# Shaping a minibinder against a response regulator receiver protein

The surface covered by the binder consisted mostly of loops and the helices beside them, with exposed backbone, small nonpolar patches and several charged side chains. It belonged to the target, a response regulator receiver protein from Pseudomonadota. The 78-residue minibinder met it mainly through helices 1 and 3.

Target sequence: MMSKQVLYVEDNEDNVYMLSRRLKRKGWEVDVAFTGEDGVKMASDKAYDLILMDLSLPGIDGWQATQILRDKGVATPIIALSAHAMQEHIDQAISAGANDFDSKPVDFTRLLEKMSKLGE

Starting binder and first lead: SFAERVAKRYAKIYRKIFIAGKNGYKPESVAKIIEELKSFIADLRKAGKGKNALRTSEAQLRLMELIYERALAKARAQ

Backbone model:
């Protein structure tokens, strides 16, 4: 079985703790970046199967982080996560380079299904 | 290298998607992006390399096709 490696970019420690535990139980290896800057560096330095990019980040936000990764040619699949799920926010995430979008609070079953389709 | 060429072409396609999004995803712009994605996907499949670029490009192609259909439907309703 191939190892599934995800980078989870999220500044909220409670969100990180809860989601990472559930993903690990489903066989994902989870690395965490607490800022957009760290997310960009980590995703540039290591080949992940998938990135979960929270859009509300301190410093550079998740849209900017996604855009920087795509400008650098990093092709890792990205699911954008946001509390704001209006169509214009989805379209904005897509134009920044995200490949899918999901809403917060996270529905784990739905998110895991999206992760399986893009990250496997 | 192959990896560097893939990264550069991928970045160029995503820059066009970004610009198209800022301009409201006009149908003609989206249609051109769709053709570029199809060509890139075909090249990646022929090379048998670039797994992440292939998967993200295939996902992006589906998204661009949905955006295109929405733009056409809007134009027809007028």
């Amino acid at each position: 079985m191939m190892s599934k490696q995800v980078l989870y970019v999220e500044d909220n420690e409670d969100n990180v703790y809860m989601l990472s535990r559930r993903l690990k139980r489903k066989g994902w290896e989870v690395d965490v970046a607490f800022t957009g800057e760290d997310g960009v560096k980590m995703a540039s330095d290591k080949a992940y199967d998938l990135i979960l990019m929270d859009l509300s980040l301190p410093g550079i936000d998740g849209w900017q982080a996604t855009q920087i990764l795509r400008d650098k040619g990093v092709a890792t699949p990205i699911i954008a996560l946001s509390a704001h799920a209006m169509q214009e926010h989805i379209d904005q995430a897509i134009s920044a380079g995200a490949n899918d979008f999901d809403s917060k609070p996270v529905d784990f079953t739905r998110l895991l299904e999206k992760m399986s389709k893009l990250g496997e | 290298s192959f990896a560097e060429r893939v990264a550069k072409r991928y970045a160029k396609i995503y820059r066009k998607i970004f610009i198209a999004g800022k301009n409201g995803y006009k149908p003609e712009s989206v249609a051109k992006i769709i053709e570029e994605l199809k060509s890139f996907i075909a090249d990646l499949r022929k090379a048998g390399k670039g797994k992440n670029a292939l998967r993200t490009s295939e996902a992006q192609l589906r998204l661009m096709e949905l955006i295109y259909e929405r733009a056409l439907a809007k134009a027809r309703a007028q």

All structures and effects described here were computed, and none was confirmed by experiment.

## 1. Positions 10 and 52

Here Y to E at position 10 and N to D at position 52 were examined. Predicted binding was greatly diminished, so the start remained the current lead. Binder Y10 had hydrogen-bonded to target R70 and covered the G73–A75 loop, while binder N52 had bonded to the backbone of target Y48. The mutant could not be placed reliably, perhaps because burying acids against these loops was costly.

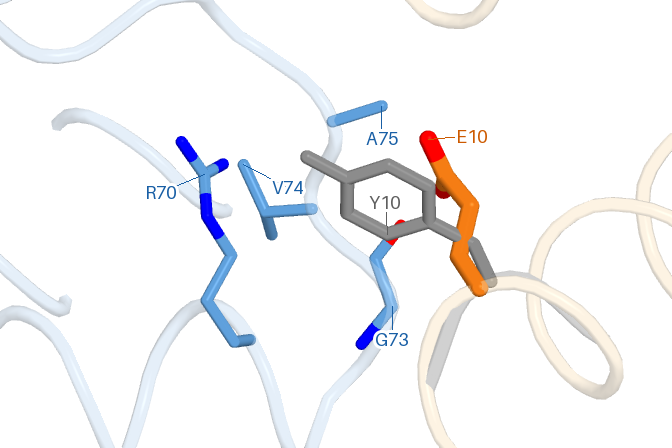
Y to E at position 10 is overlaid on the earlier pose, with the old side chain gray, the new one orange and target R70, G73, V74 and A75 blue. Only one of the repeated predictions is pictured each time, with dashes for its possible hydrogen bonds; the text counts only contacts that most of the models share.

## 2. Positions 55 and 60

With R to K at position 55 and Q to V at position 60, modelled engagement faded sharply. Binder R55 had hydrogen-bonded to the backbone of target G119, and binder Q60 to target N99. Lysine has less reach and valine lacks a polar side chain, but no dependable complex emerged to show which mattered.

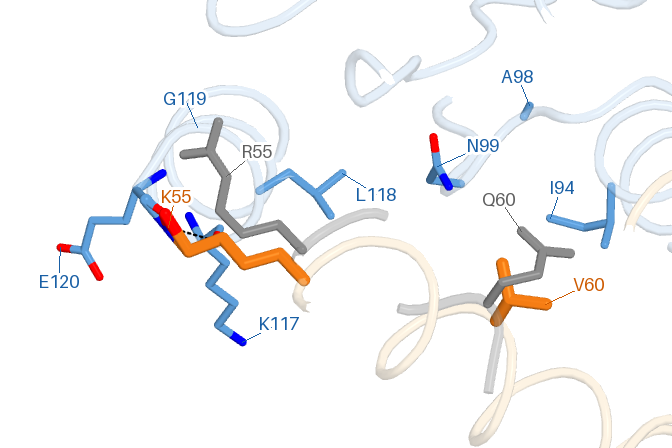
R to K at position 55 and Q to V at position 60 appear with target N99 and G119.

## 3. Positions 14 and 31

The predicted outcome of Y to Q at position 14 and A to G at position 31 was a large improvement, and this mutant became the current lead. Binder Q14 still lay against target R70 but gave up the tyrosine's contacts with G97 and N99. Position 31, in helix 2, had no consistent target contact before or after.

Elsewhere, binder R55 gained a hydrogen bond to the backbone of target E120, binder Q60 lost its bond to target N99, and binder K51 approached the like-charged target K4. These contacts did not explain the gain.

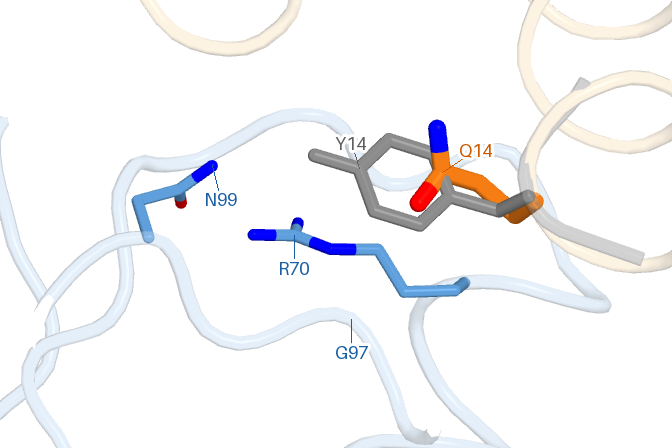
Y to Q at position 14 appears with target R70, G97 and N99.

## 4. Positions 53 and 63

With A to I at position 53 and L to F at position 63 included, the binder was predicted to fall far below the current lead. Binder A53 had grazed target A75, and binder L63 had rested on target I94 and N99. The mutant's placement was uncertain, and either larger side chain may have crowded helix 3.

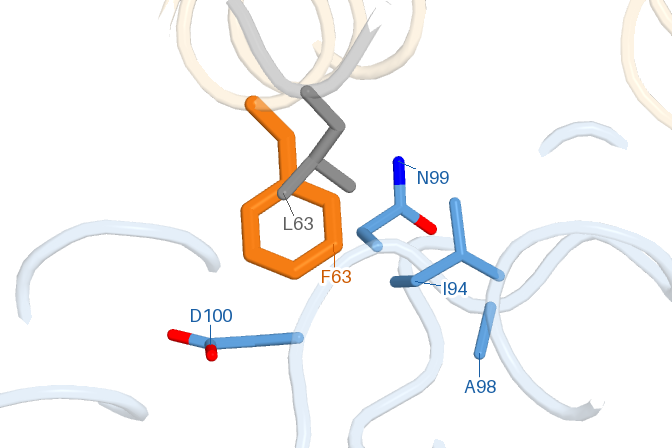
L to F at position 63 appears with target I94 and N99.

## 5. Positions 7 and 17

Here A to Y at position 7 and I to D at position 17 were tested. Computed binding was much weaker, with no trustworthy arrangement. Binder A7 had sat against target G73, where a ring may not fit. Binder I17 had leaned on target S95, which offered no opposite charge to an aspartate.

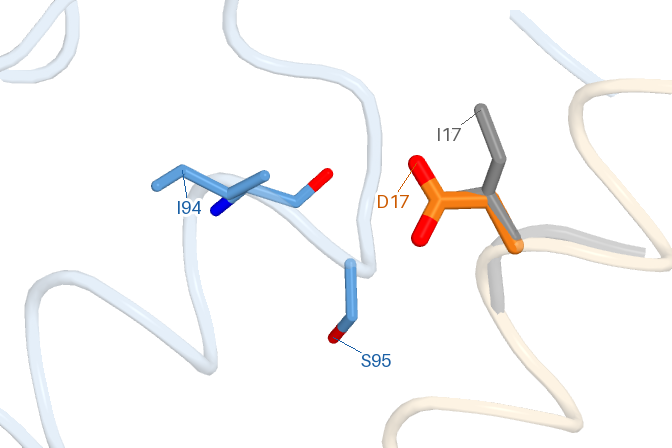
I to D at position 17 is overlaid on the earlier pose beside target I94 and S95.

## 6. Positions 56 and 59

With T to Q at position 56 and A to Y at position 59, predicted engagement fell steeply. Binder T56 had hydrogen-bonded to the backbone of target A75 and nestled against P77 and N99, while binder A59 had brushed target N99 and L118. No clear binding mode remained, possibly because the larger residues disturbed this close fit.

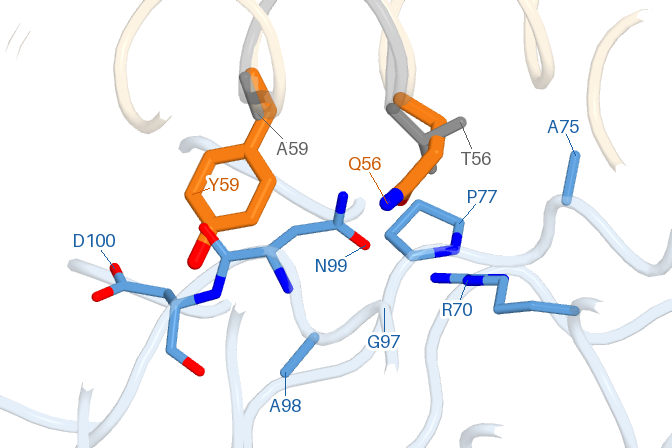
T to Q at position 56 and A to Y at position 59 are overlaid on the earlier pose beside target A75, P77 and N99.

## 7. Positions 21 and 51

The computed outcome of G to D at position 21 and K to Y at position 51 was a large loss, without a reliable complex. Removing binder K51's charge near target K4 might have eased repulsion. Any such benefit may have been outweighed by the ring's bulk, or by adding an acid where binder G21 had skimmed target S95.

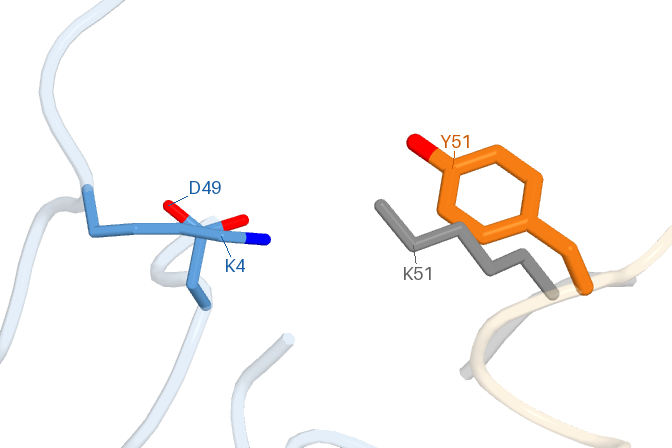
K to Y at position 51 is overlaid on the earlier pose beside target K4 and D49.

## 8. Positions 14 and 63

Carrying Q to D at position 14 and L to V at position 63, the binder was expected to trail the current lead by far. Its placement was unresolved. Both mutations shortened side chains, which may have withdrawn position 14 from target R70 and position 63 from target I94 and N99.

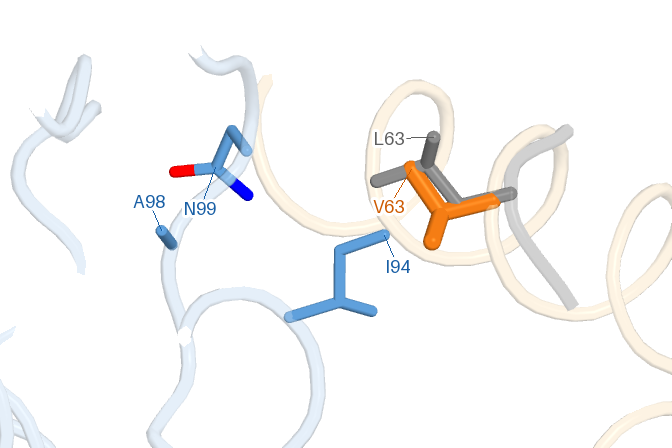
L to V at position 63 is overlaid on the earlier pose beside target I94 and N99.

## 9. Positions 56 and 63

Here T to K at position 56 and L to M at position 63 were examined. Predicted binding dropped heavily, leaving no credible pose. A long, charged lysine probably suited the snug site at target A75 and P77 poorly, although methionine may also have loosened the contact with target I94.

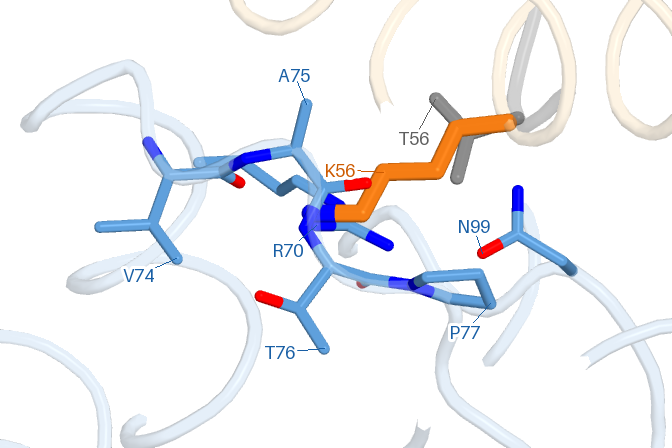
T to K at position 56 is overlaid on the earlier pose beside target A75, P77 and N99.

## 10. Positions 15 and 56

With R to K at position 15 and T to W at position 56, modelled engagement weakened greatly, and the complex was poorly defined. Binder R15 had no regular target partner in the current lead. The likelier cause was therefore tryptophan, which put a large ring where a hydroxyl had met the backbone of target A75.

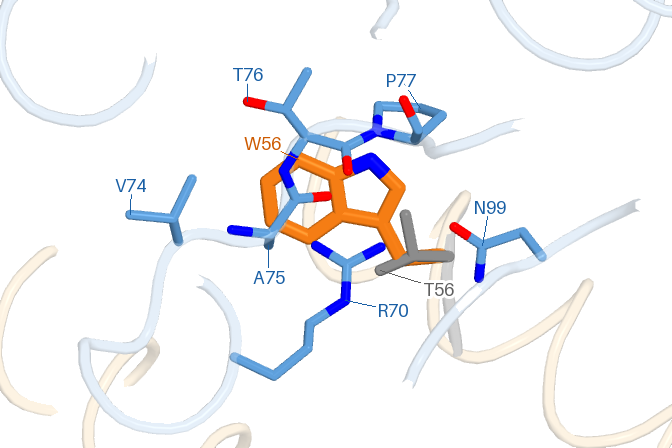
T to W at position 56 is overlaid on the earlier pose beside target A75, P77 and N99.

## 11. Positions 14 and 56

The predicted outcome of Q to Y at position 14 and T to S at position 56 was an improvement, giving a new current lead that retained G31. The restored Y14 lay across target Q67, R70, A96 and G97 and hydrogen-bonded to the A96 backbone. Binder S56 kept the bond to the backbone of target A75 and added one to N99.

Binder Q60 also regained its bond to target N99, though binder Y10 and F18 lost some packing. Serine's smaller size may have eased the fit, but neither mutation was tested alone.

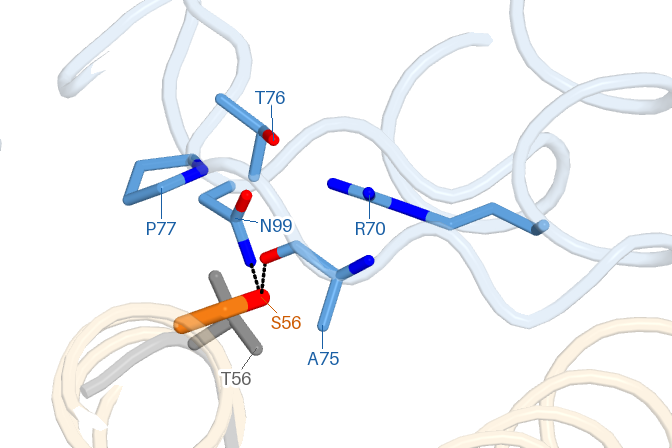
T to S at position 56 appears with target A75, P77 and N99.

## 12. Positions 14 and 15

With Y to E at position 14 and R to K at position 15 included, the binder was predicted to underperform the current lead by a wide margin. Of the tyrosine's partners, E14 kept only target R70. Binder R15 had by now formed a salt bridge with target D71, which K15 scarcely reached. Either loss could have loosened helix 1.

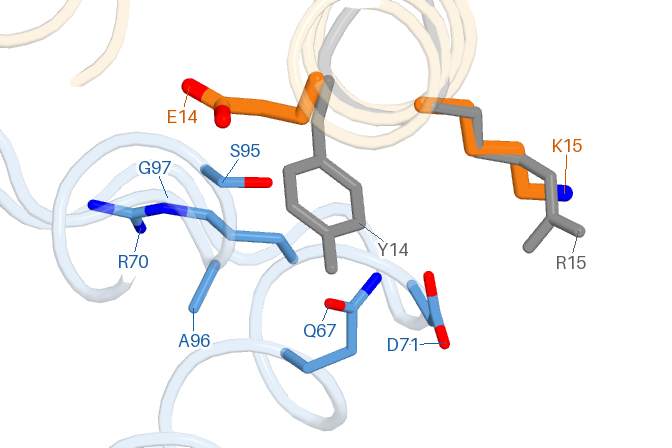
Y to E at position 14 and R to K at position 15 appear with target Q67, R70 and D71.

## 13. Positions 59 and 60

Here A to M at position 59 and Q to M at position 60 were tested. Predicted binding was essentially unaffected, and the current lead stayed. Binder M59 settled against target N99 and L118, which alanine had only brushed. Binder M60 touched target G97 in place of glutamine's hydrogen bond to N99. Added packing may have offset the lost bond.

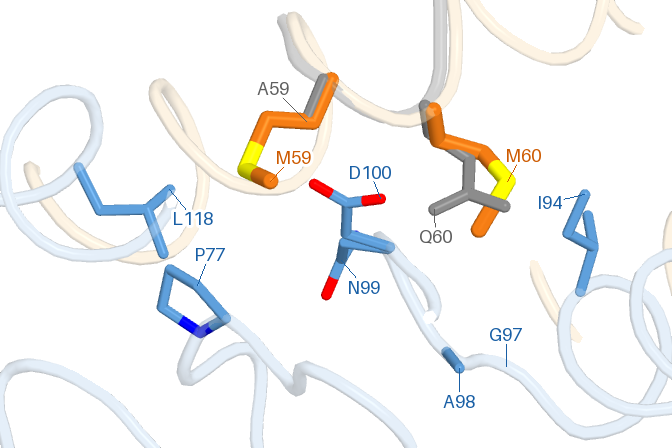
A to M at position 59 and Q to M at position 60 appear with target G97, N99 and L118.

## 14. Positions 52 and 56

With N to I at position 52 and S to W at position 56, computed engagement faded severely, and no convincing complex formed. Binder N52 had hydrogen-bonded to target Y48 and T76, and binder S56 to target A75. Losing these small polar side chains while adding bulk plausibly kept helix 3 off the loops.

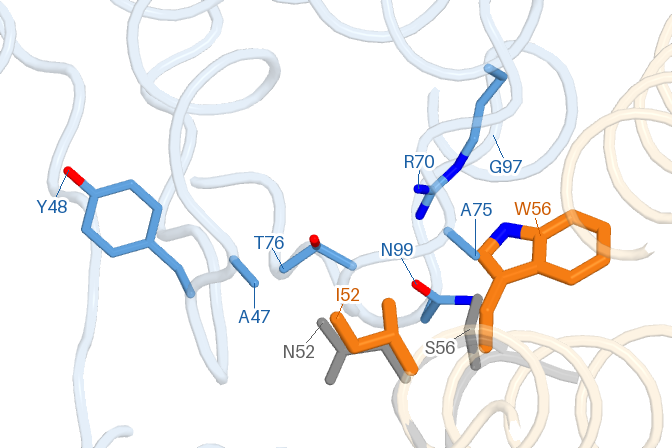
N to I at position 52 and S to W at position 56 are overlaid on the earlier pose beside target Y48, A75 and T76.

## 15. Positions 10 and 66

The modelled outcome of Y to V at position 10 and L to K at position 66 was an improvement, and both entered the current lead. Binder V10 gave up the hydrogen bond to target R70 and rested on G73 and A75. Binder A11 and F18 regained contact with target D71 and Q67, respectively, suggesting that helix 1 had resettled. Position 66 made no lasting target contact with either side chain, but lysine may have contributed indirectly.

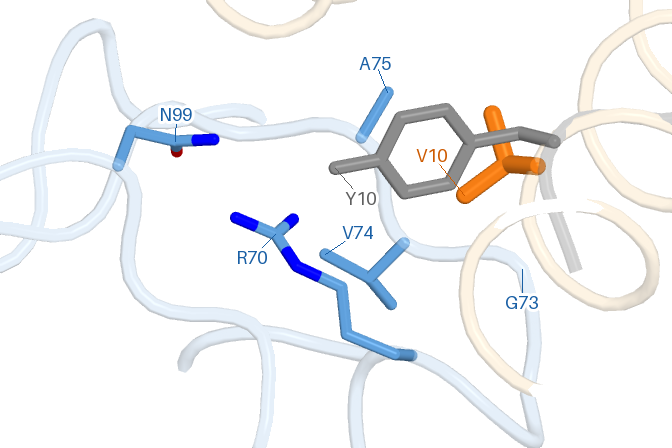
Y to V at position 10 appears with target R70, G73 and A75.

## 16. Positions 53 and 70

Carrying A to L at position 53 and R to N at position 70, the binder was expected to fall well short of the current lead, and its pose was unreliable. The binder's own R70 had touched target Q87 and formed a salt bridge with D91, which neutral asparagine could not replace. Leucine may also have crowded target A75.

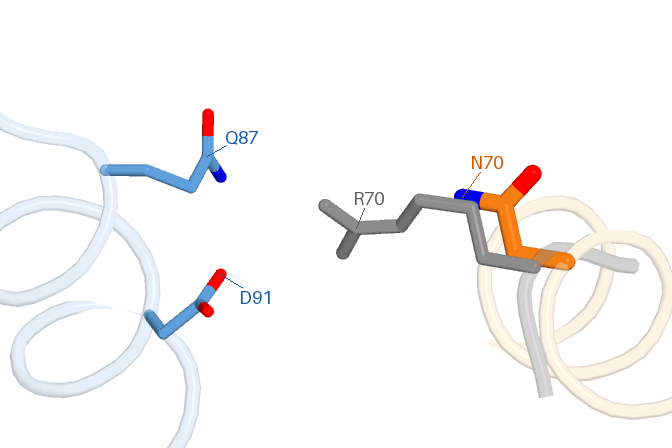
R to N at binder position 70 appears with target Q87 and D91.

## 17. Positions 18 and 56

Here F to Y at position 18 and S to T at position 56 were examined. Predicted binding was diminished, so the current lead stood. Binder Y18 still met target Q67. Binder T56 kept the bond to target A75, but its backbone no longer bonded to target N99, and binder R15 lost its salt bridge with target D71. This fitted a preference for serine, though tyrosine could have shared the cost.

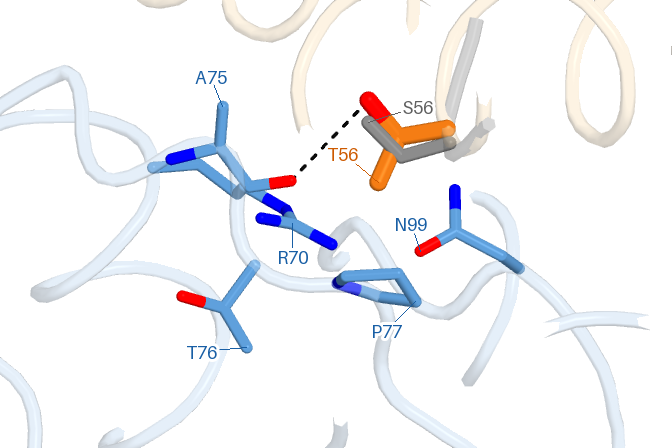
S to T at position 56 appears with target A75, P77 and N99.

## What this target wanted from a binder

Best design overall: SFAERVAKRVAKIYRKIFIAGKNGYKPESVGKIIEELKSFIADLRKAGKGKNALRSSEAQLRLMEKIYERALAKARAQ

This design was predicted to bind far better than the start. It carried Y to V at position 10, A to G at position 31, T to S at position 56 and L to K at position 66.

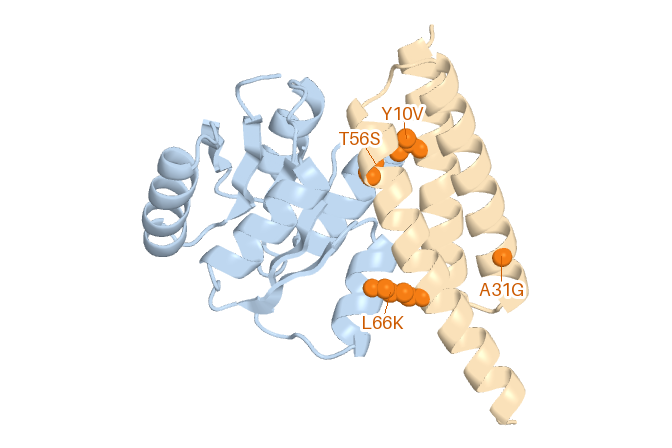
The final complex shows the target in pale blue, the binder in pale orange and side chains differing from the start as orange spheres.

On binder helix 3, the predictions favored small polar residues against the target's loop backbone: asparagine at position 52 and serine, or probably less well threonine, at 56. Binder R55 and Q60 supplied hydrogen bonds, L63 and I67 covered target I94, and binder K51 and R70 paired with target D49 and D91. Methionines at positions 59 and 60 were tolerated together.

On helix 1, they favored compact nonpolar residues at positions 7, 10 and 11, tyrosine or glutamine at 14 against target R70, arginine at 15 beside target D71, and phenylalanine at 18 against target Q67.

They disfavored mutants with bulk at binder positions 53 or 56, replacements for L63, or acids at positions 10, 14, 17, 21 or 52. Because mutations came in pairs, each single-position preference remained an inference.